A tryptophan on a strand of ribonuclease VapC, from Actinomycetota, marks the site, which also holds a methionine, leucines and several arginines from nearby helices and loops. The binder is a nanobody. Nothing here is measured: all structures and binding effects are computational predictions.

Target sequence: MIVVDASAIANMLVYADGRGRKARAIMGRDTEWAAPEHWKAEVFSVLRGLVLGGKLTHDHGAGALSRIPRLGVDHVSLDPLLPRMWQLRSAVSGYHAAYVALAEARDLTLVTADARLARAAARYCRIELAS

Starting nanobody: QGQLVESGGGLVQPGGSLRLSCADAGDIFSSSIMAWYRQAPGKERELVARIGIDGATKYADFVKGRFTISRDNAKSTLYLQMNSLKPEDTAMYYCARIDLSGYGQIYWGQGTRVTVSA

Structure prediction before any mutation:
């Protein structure tokens, strides 16, 4: 089982190049995926930004969005993570703290395409950078 | 692009067993995530089970150890062994291929019907 963040999921969904291939290779080696319960909203926000920024067509964005409910990612409640997220507040941003807290709590590798998160989280959990 | 063809559905009594098969005529079966989904009348299509390239499996909570997903890469065939069937398992069952060599596109089979009733 691995924890997958929104950057890794978004890259898997939308990129045919090395960004997408690396995310898909990592996620394909371990297909039990977990994320905090807000993960779909984060992936939506990434897709919205790419479409509005002209980096993804409306049709390609809609296609990627339609795949999100069917990925089978295990979503995890924030409630048990909140105390640890608070302890991490100065090291990791609020949205990222949930992924770090989840990975730490379950002794799982965190897969991310975000190099900043990877650096900030490395002392708390195992990291695999998908970029 | 290969076509996914499900078989093995049918009518079965509660507590019975069925084995679903999905044949993939394409060349990318062994490099793809494979899954079974189901759709009951009036409901959304939902994940039943999936199996990764390296054989890692995931099951929906409602499966509760009753179903087993497997794959035979040499035959390009996906299986679902379904035991201890319940009336609530009545649905159309779909094979799905998630192509990780591209954009993660999902390819669907036509489905096979499973009916669990006395």
């Amino acid at each position: 089982m691995i924890v997958v963040d929104a950057s890794a999921i978004a890259n898997m969904l939308v990129y045919a190049d090395g960004r997408g291939r690396k995310a898909r290779a990592i996620m394909g080696r371990d297909t039990e995926w977990a994320a905090p319960e807000h993960w779909k909203a984060e992936v939506f926000s990434v897709l919205r930004g790419l479409v509005l920024g002209g980096k993804l067509t409306h049709d390609h964005g809609a296609g990627a969005l339609s795949r999100i409910p069917r990925l089978g990612v295990d979503h995890v409640s924030l409630d048990p993570l909140l105390p640890r997220m608070w302890q991490l507040r100065s090291a990791v941003s609020g949205y990222h703290a949930a992924y770090v807290a989840l990975a730490e709590a379950r002794d799982l590798t965190l897969v991310t395409a975000d190099a900043r998160l990877a650096r900030a989280a490395a002392r708390y959990c195992r990291i695999e950078l998908a970029s | 692009q290969g076509q996914l063809v499900e078989s093995g559905g049918g009518l079965v009594q509660p507590g019975g067993s069925l084995r679903l098969s999905c044949a993939d005529a394409g060349d990318i079966f062994s490099s793809s995530i494979m899954a079974w989904y189901r759709q009951a009348p009036g409901k959304e299509r939902e994940l039943v089970a999936r199996i990764g390239i390296d054989g890692a499996t995931k099951y929906a909570d409602f499966v509760k150890g009753r179903f087993t997903i497997s794959r035979d890469n040499a035959k390009s065939t996906l299986y679902l062994q379904m035991n201890s069937l319940k009336p609530e398992d009545t649905a159309m069952y779909y094979c799905a291929r998630i192509d990780l060599s591209g954009y993660g596109q999902i390819y669907w089979g036509q489905g096979t019907r499973v009916t669990v009733s006395a």

Numbering is sequential along each chain. Mutations are made in the binder, each time on the best design so far, called the template.

## Variant 1: Gly102 and Tyr103

Gly102 to Ser with Tyr103 to Gly is predicted to be unfavorable for binding. In the template's CDR3, the Gly102 backbone hydrogen-bonds to target Arg24, and Tyr103 rests against target Val14, Tyr15 and Ala16. The variant cannot be placed reliably, and neither mutation can be blamed alone. Both are dropped.

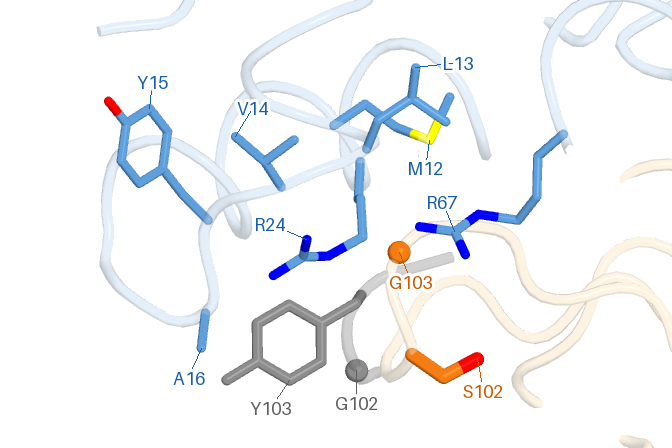
Gly102 to Ser and Tyr103 to Gly, with old side chains gray, new ones orange and target residues, including Tyr15, Ala16 and Arg24, blue. Each close-up shows one of several predicted models, with close polar atoms joined by dashes; some don't hold up in repeat predictions, and the text doesn't count them.

## Variant 2: Ser101

The predicted interface for Ser101 to Asn is far better than the template's. This CDR3 serine has no stable contact, and asparagine only grazes target Arg24, which hardly explains the gain. Elsewhere, binder Leu100 reaches target Met12, and binder Asp54 hydrogen-bonds to target Thr31 while nearing target Asp30. Binder Tyr37 and Ala56 lose hydrogen bonds. Asn101 enters the template.

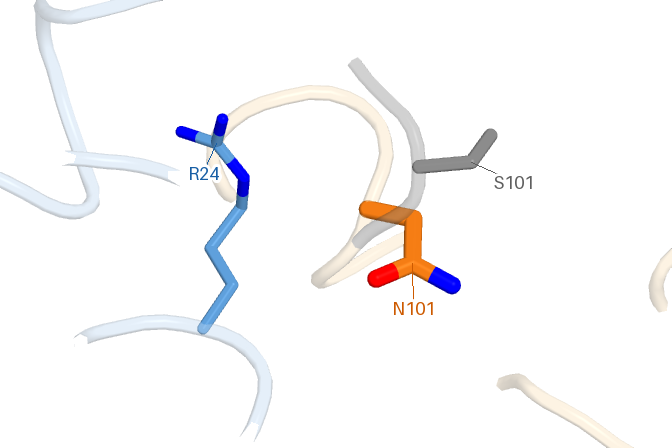
Ser101 to Asn, with target Arg24.

## Variant 3: Leu100

With Leu100 to Phe, the binder is expected to bind far less avidly. The CDR3 leucine sits against target Met12, Met27 and Trp33, a hydrophobic patch. Phenylalanine is also hydrophobic but yields no dependable binding mode, suggesting that shape matters here. Leu100 stays.

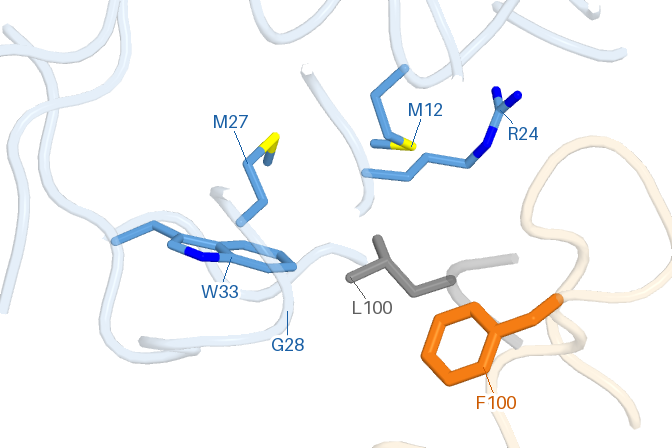
Leu100 to Phe, laid onto the template's pose, with target Met12, Met27 and Trp33.

## Variant 4: Leu100 and Asn101

Leu100 to His with Asn101 to Val is computed to be strongly unfavorable, and the binder's position becomes uncertain. Polar histidine may suit the methionines and tryptophan poorly, but the loss of Asn101 could also contribute. The template stands.

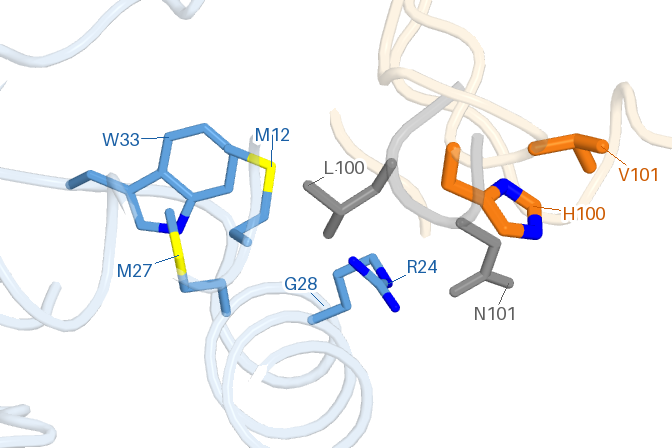
Leu100 to His and Asn101 to Val, laid onto the template's pose, with target Met12, Arg24 and Trp33.

## Variant 5: Lys58 and Tyr103

The modelled interface for Lys58 to Phe with Tyr103 to Gly is far worse than the template's. Lys58, in CDR2, forms a salt bridge with target Asp74 and a hydrogen bond to the backbone of target Gly72. In this template, Tyr103 lies against target Leu13, Ala16 and Arg24, its backbone bonded to target Arg67. Removing charge and ring together leaves no trustworthy pose, and both mutations are discarded.

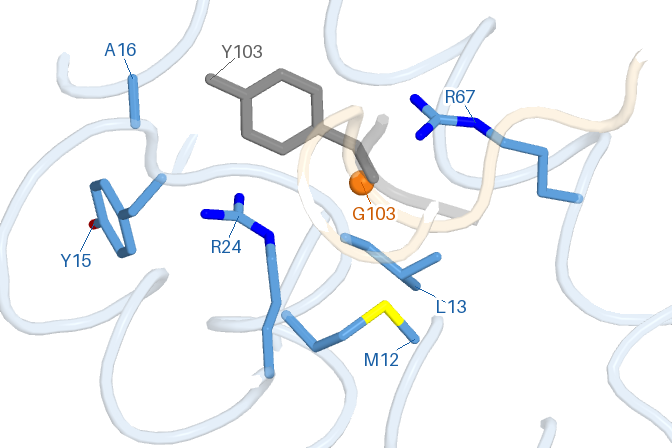
Tyr103 to Gly, with target Leu13, Ala16, Arg24 and Arg67.

## Variant 6: Tyr103

With Tyr103 to Pro, predicted binding is much weaker. Proline only brushes target Ala16 and Arg24, and the backbone bond to target Arg67 disappears. The binder shifts, and its Ile33 moves from target Thr31 to Gly28. Proline probably fills too little space and constrains the loop. Tyr103 stays.

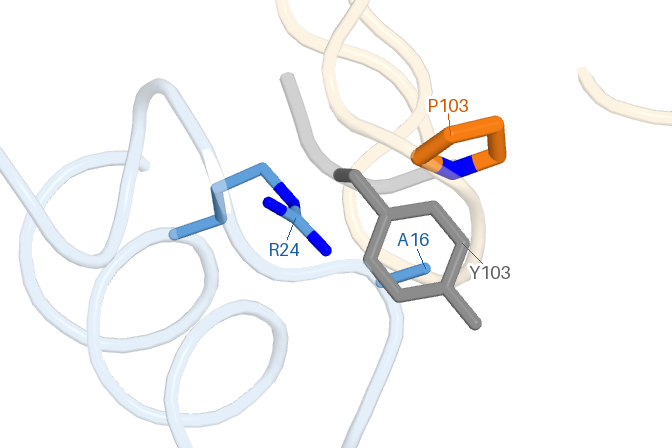
Tyr103 to Pro, with the old binder laid onto the new pose beside target Ala16 and Arg24.

## Variant 7: Ile98

Ile98 to Leu is predicted to be favorable for binding. Isoleucine at this CDR3 position only skims target Arg70, whereas leucine settles against target Leu71. Moving the branch one carbon outward appears to let a side chain of the same size reach a hydrophobic partner. Leu98 is carried forward.

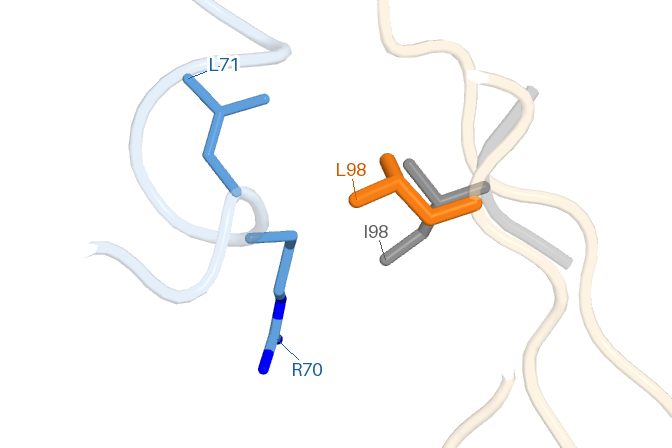
Ile98 to Leu, with target Arg70 and Leu71.

## Variant 8: Asp54 and Gln105

The computed interface for Asp54 to Ala with Gln105 to Arg is better than the template's. In CDR2, alanine gives up a hydrogen bond to target Thr31 but removes a negative charge near target Asp30. In CDR3, Arg105 lies along target Arg67 despite their like charges, where glutamine made only glancing contact. Binder Ile53 gains target Gly28, while binder Leu100 loses target Met27. Reduced repulsion at Asp30, added packing or both could account for the gain. Both mutations join the template.

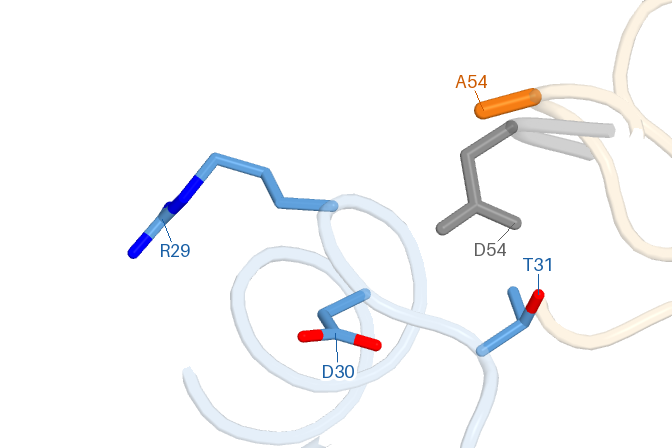
Asp54 to Ala, with target Arg29, Asp30 and Thr31.

## Variant 9: Leu100

With Leu100 to Trp, the binder is expected to hold the target far less tightly. Leucine contacts target Met12 and Trp33, but tryptophan merely grazes target Arg21 and Arg24. The pose shifts, separating binder Leu98 from target Leu71. Like phenylalanine, the large ring seems not to fit. Leu100 stays.

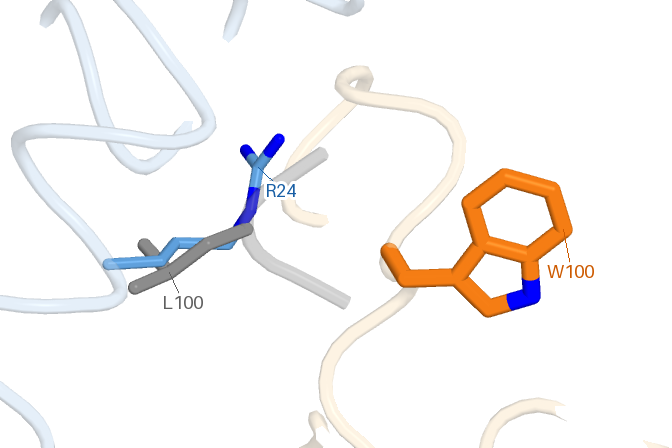
Leu100 to Trp, with the old binder laid onto the new pose beside target Arg24.

## Variant 10: Arg50

Arg50 to Asn is unfavorable for predicted binding. The CDR2 arginine hydrogen-bonds to the backbones of target Thr31 and Leu71, linking two loops. Asparagine keeps no stable contact, presumably because it is too short, and binder Ile53 loses target Gly28. Arg50 is retained.

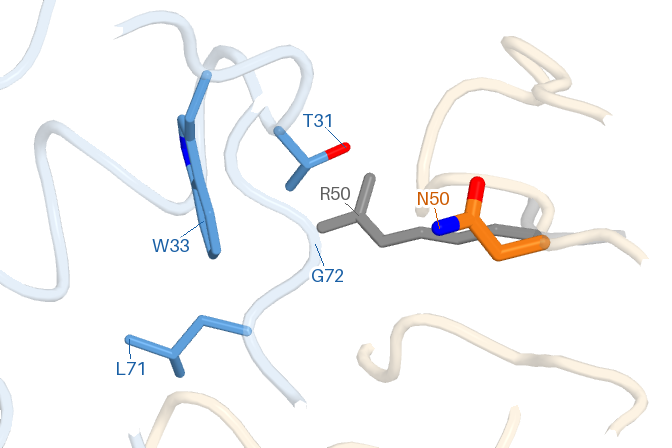
Arg50 to Asn, with target Thr31, Trp33, Leu71 and Gly72.

## Variant 11: Tyr103

The modelled interface for Tyr103 to Phe is about equal to the template's. Phenylalanine keeps the contacts with target Leu13, Ala16 and Arg24 and the backbone bond to target Arg67. The ring apparently does the work, and the hydroxyl adds little. The template keeps tyrosine.

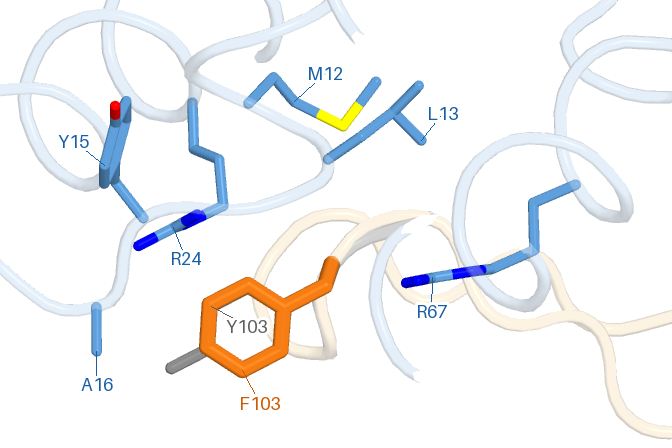
Tyr103 to Phe, with target Leu13, Ala16, Arg24 and Arg67.

## Variant 12: Gly52

With Gly52 to Ser, the prediction is that the binder may well bind less avidly. Either residue at this CDR2 position makes only light contact with target Thr31, so direct contacts do not explain the result. Neighbouring binder Ile53 loses target Gly28, which may reflect a small change in the loop. Gly52 stays.

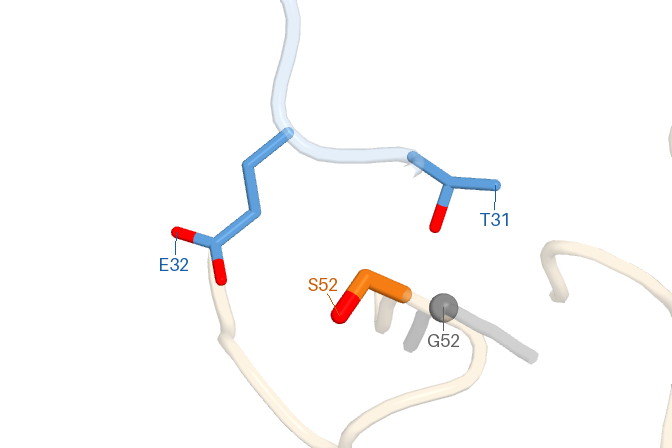
Gly52 to Ser, with target Thr31 and Glu32.

## Variant 13: Tyr103

Tyr103 to Ile is predicted to be strongly unfavorable. With the ring gone from target Leu13, Ala16 and Arg24, no reliable complex emerges. Since phenylalanine is tolerated, this surface seems to need a flat aromatic group, and hydrophobicity alone appears insufficient. The template is unchanged.

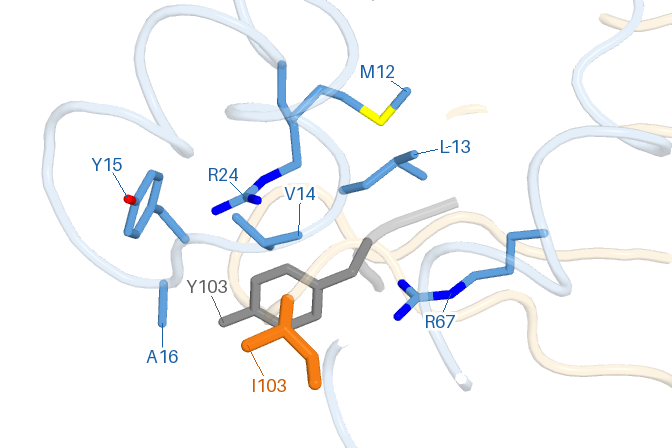
Tyr103 to Ile, with target Leu13, Tyr15, Ala16 and Arg24.

## Variant 14: Gly104

The computed interface for Gly104 to Tyr is far worse than the template's. This CDR3 glycine lies just within reach of target Met12, Arg67 and Leu71, and the variant cannot be confidently positioned. There may be no room for a ring, or the loop may need glycine's backbone freedom. Gly104 stays.

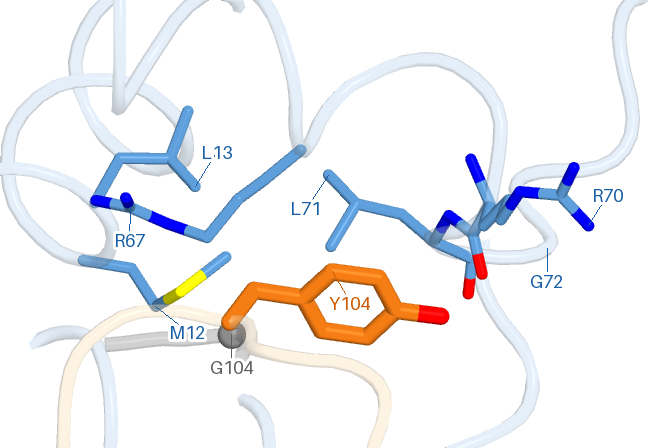
Gly104 to Tyr, laid onto the template's pose, with target Met12, Arg67 and Leu71.

## Variant 15: Leu100 and Tyr103

With Leu100 to Phe and Tyr103 to Gly, the binder is expected to bind far less avidly. The pair replaces both the leucine on target Met12 and Trp33 and the ring on target Leu13, Ala16 and Arg24, leaving the binding mode unresolved. Phe100 alone is already very costly in variant 3, and removing the tyrosine does not rescue it. Neither mutation is kept.

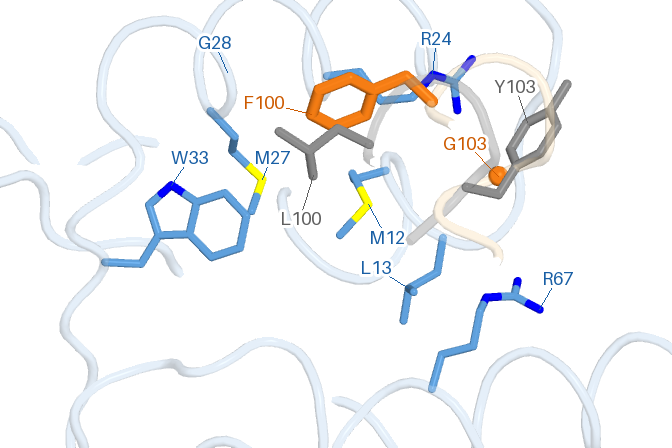
Leu100 to Phe and Tyr103 to Gly, with target Met12, Leu13, Arg24 and Trp33.

## Variant 16: Gly104 and Ile106

Gly104 to Arg with Ile106 to Leu is predicted to be strongly unfavorable. In the template, Ile106 of CDR3 leans on target Arg70, while the variant has no dependable placement. Arginine at 104 would bring bulk and positive charge near target Arg67, a plausible cause, though its effect is not separated from that of Leu106. The template stands.

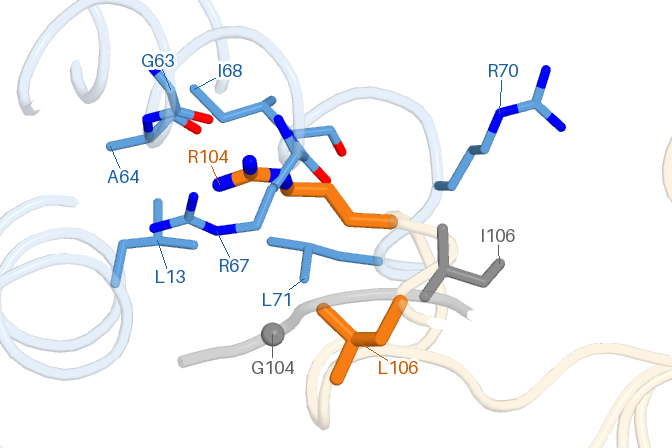
Gly104 to Arg and Ile106 to Leu, laid onto the template's pose, with target Arg67, Arg70 and Leu71.

## The resulting design

Variant 8 ranks highest, carrying Asp54 to Ala, Ile98 to Leu, Ser101 to Asn and Gln105 to Arg. Its interface is confidently modelled, and its predicted binding is far better than that of the start.

Final sequence: QGQLVESGGGLVQPGGSLRLSCADAGDIFSSSIMAWYRQAPGKERELVARIGIAGATKYADFVKGRFTISRDNAKSTLYLQMNSLKPEDTAMYYCARLDLNGYGRIYWGQGTRVTVSA

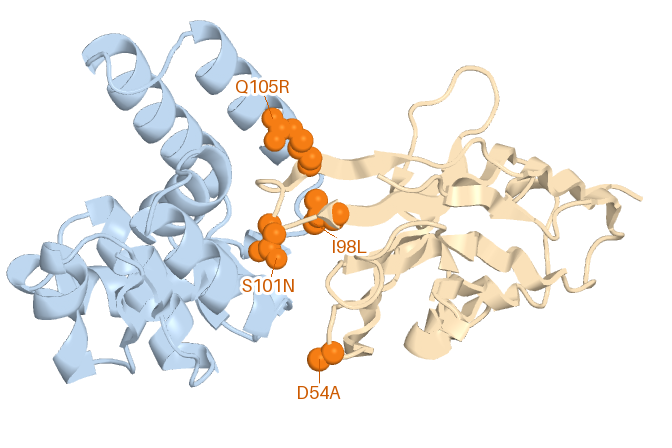
The whole final complex, with the target pale blue, the binder pale orange and side chains that differ from the start as orange spheres.

## What the target wants

The predictions favor a closely fitted hydrophobic CDR3: leucine at 100 on target Met12 and Trp33, leucine at 98 on target Leu71, and tyrosine or phenylalanine at 103 against target Leu13, Ala16 and Arg24. Asparagine is strongly preferred to serine at 101, despite little direct contact.

In CDR2, they favor the long reach of Arg50 to the target backbone. Ala54 is favored together with Arg105 of CDR3. Binder Lys58 pairs with target Asp74, binder Ile33 covers target Thr31 and Trp33, and binder Ile106 and Trp108 meet target Arg70, though none of these four is tested alone.

The predictions disfavor aromatic rings at binder position 100, loss of the aromatic ring at 103, asparagine in place of Arg50, serine in place of Gly52, and bulky replacements for Gly104.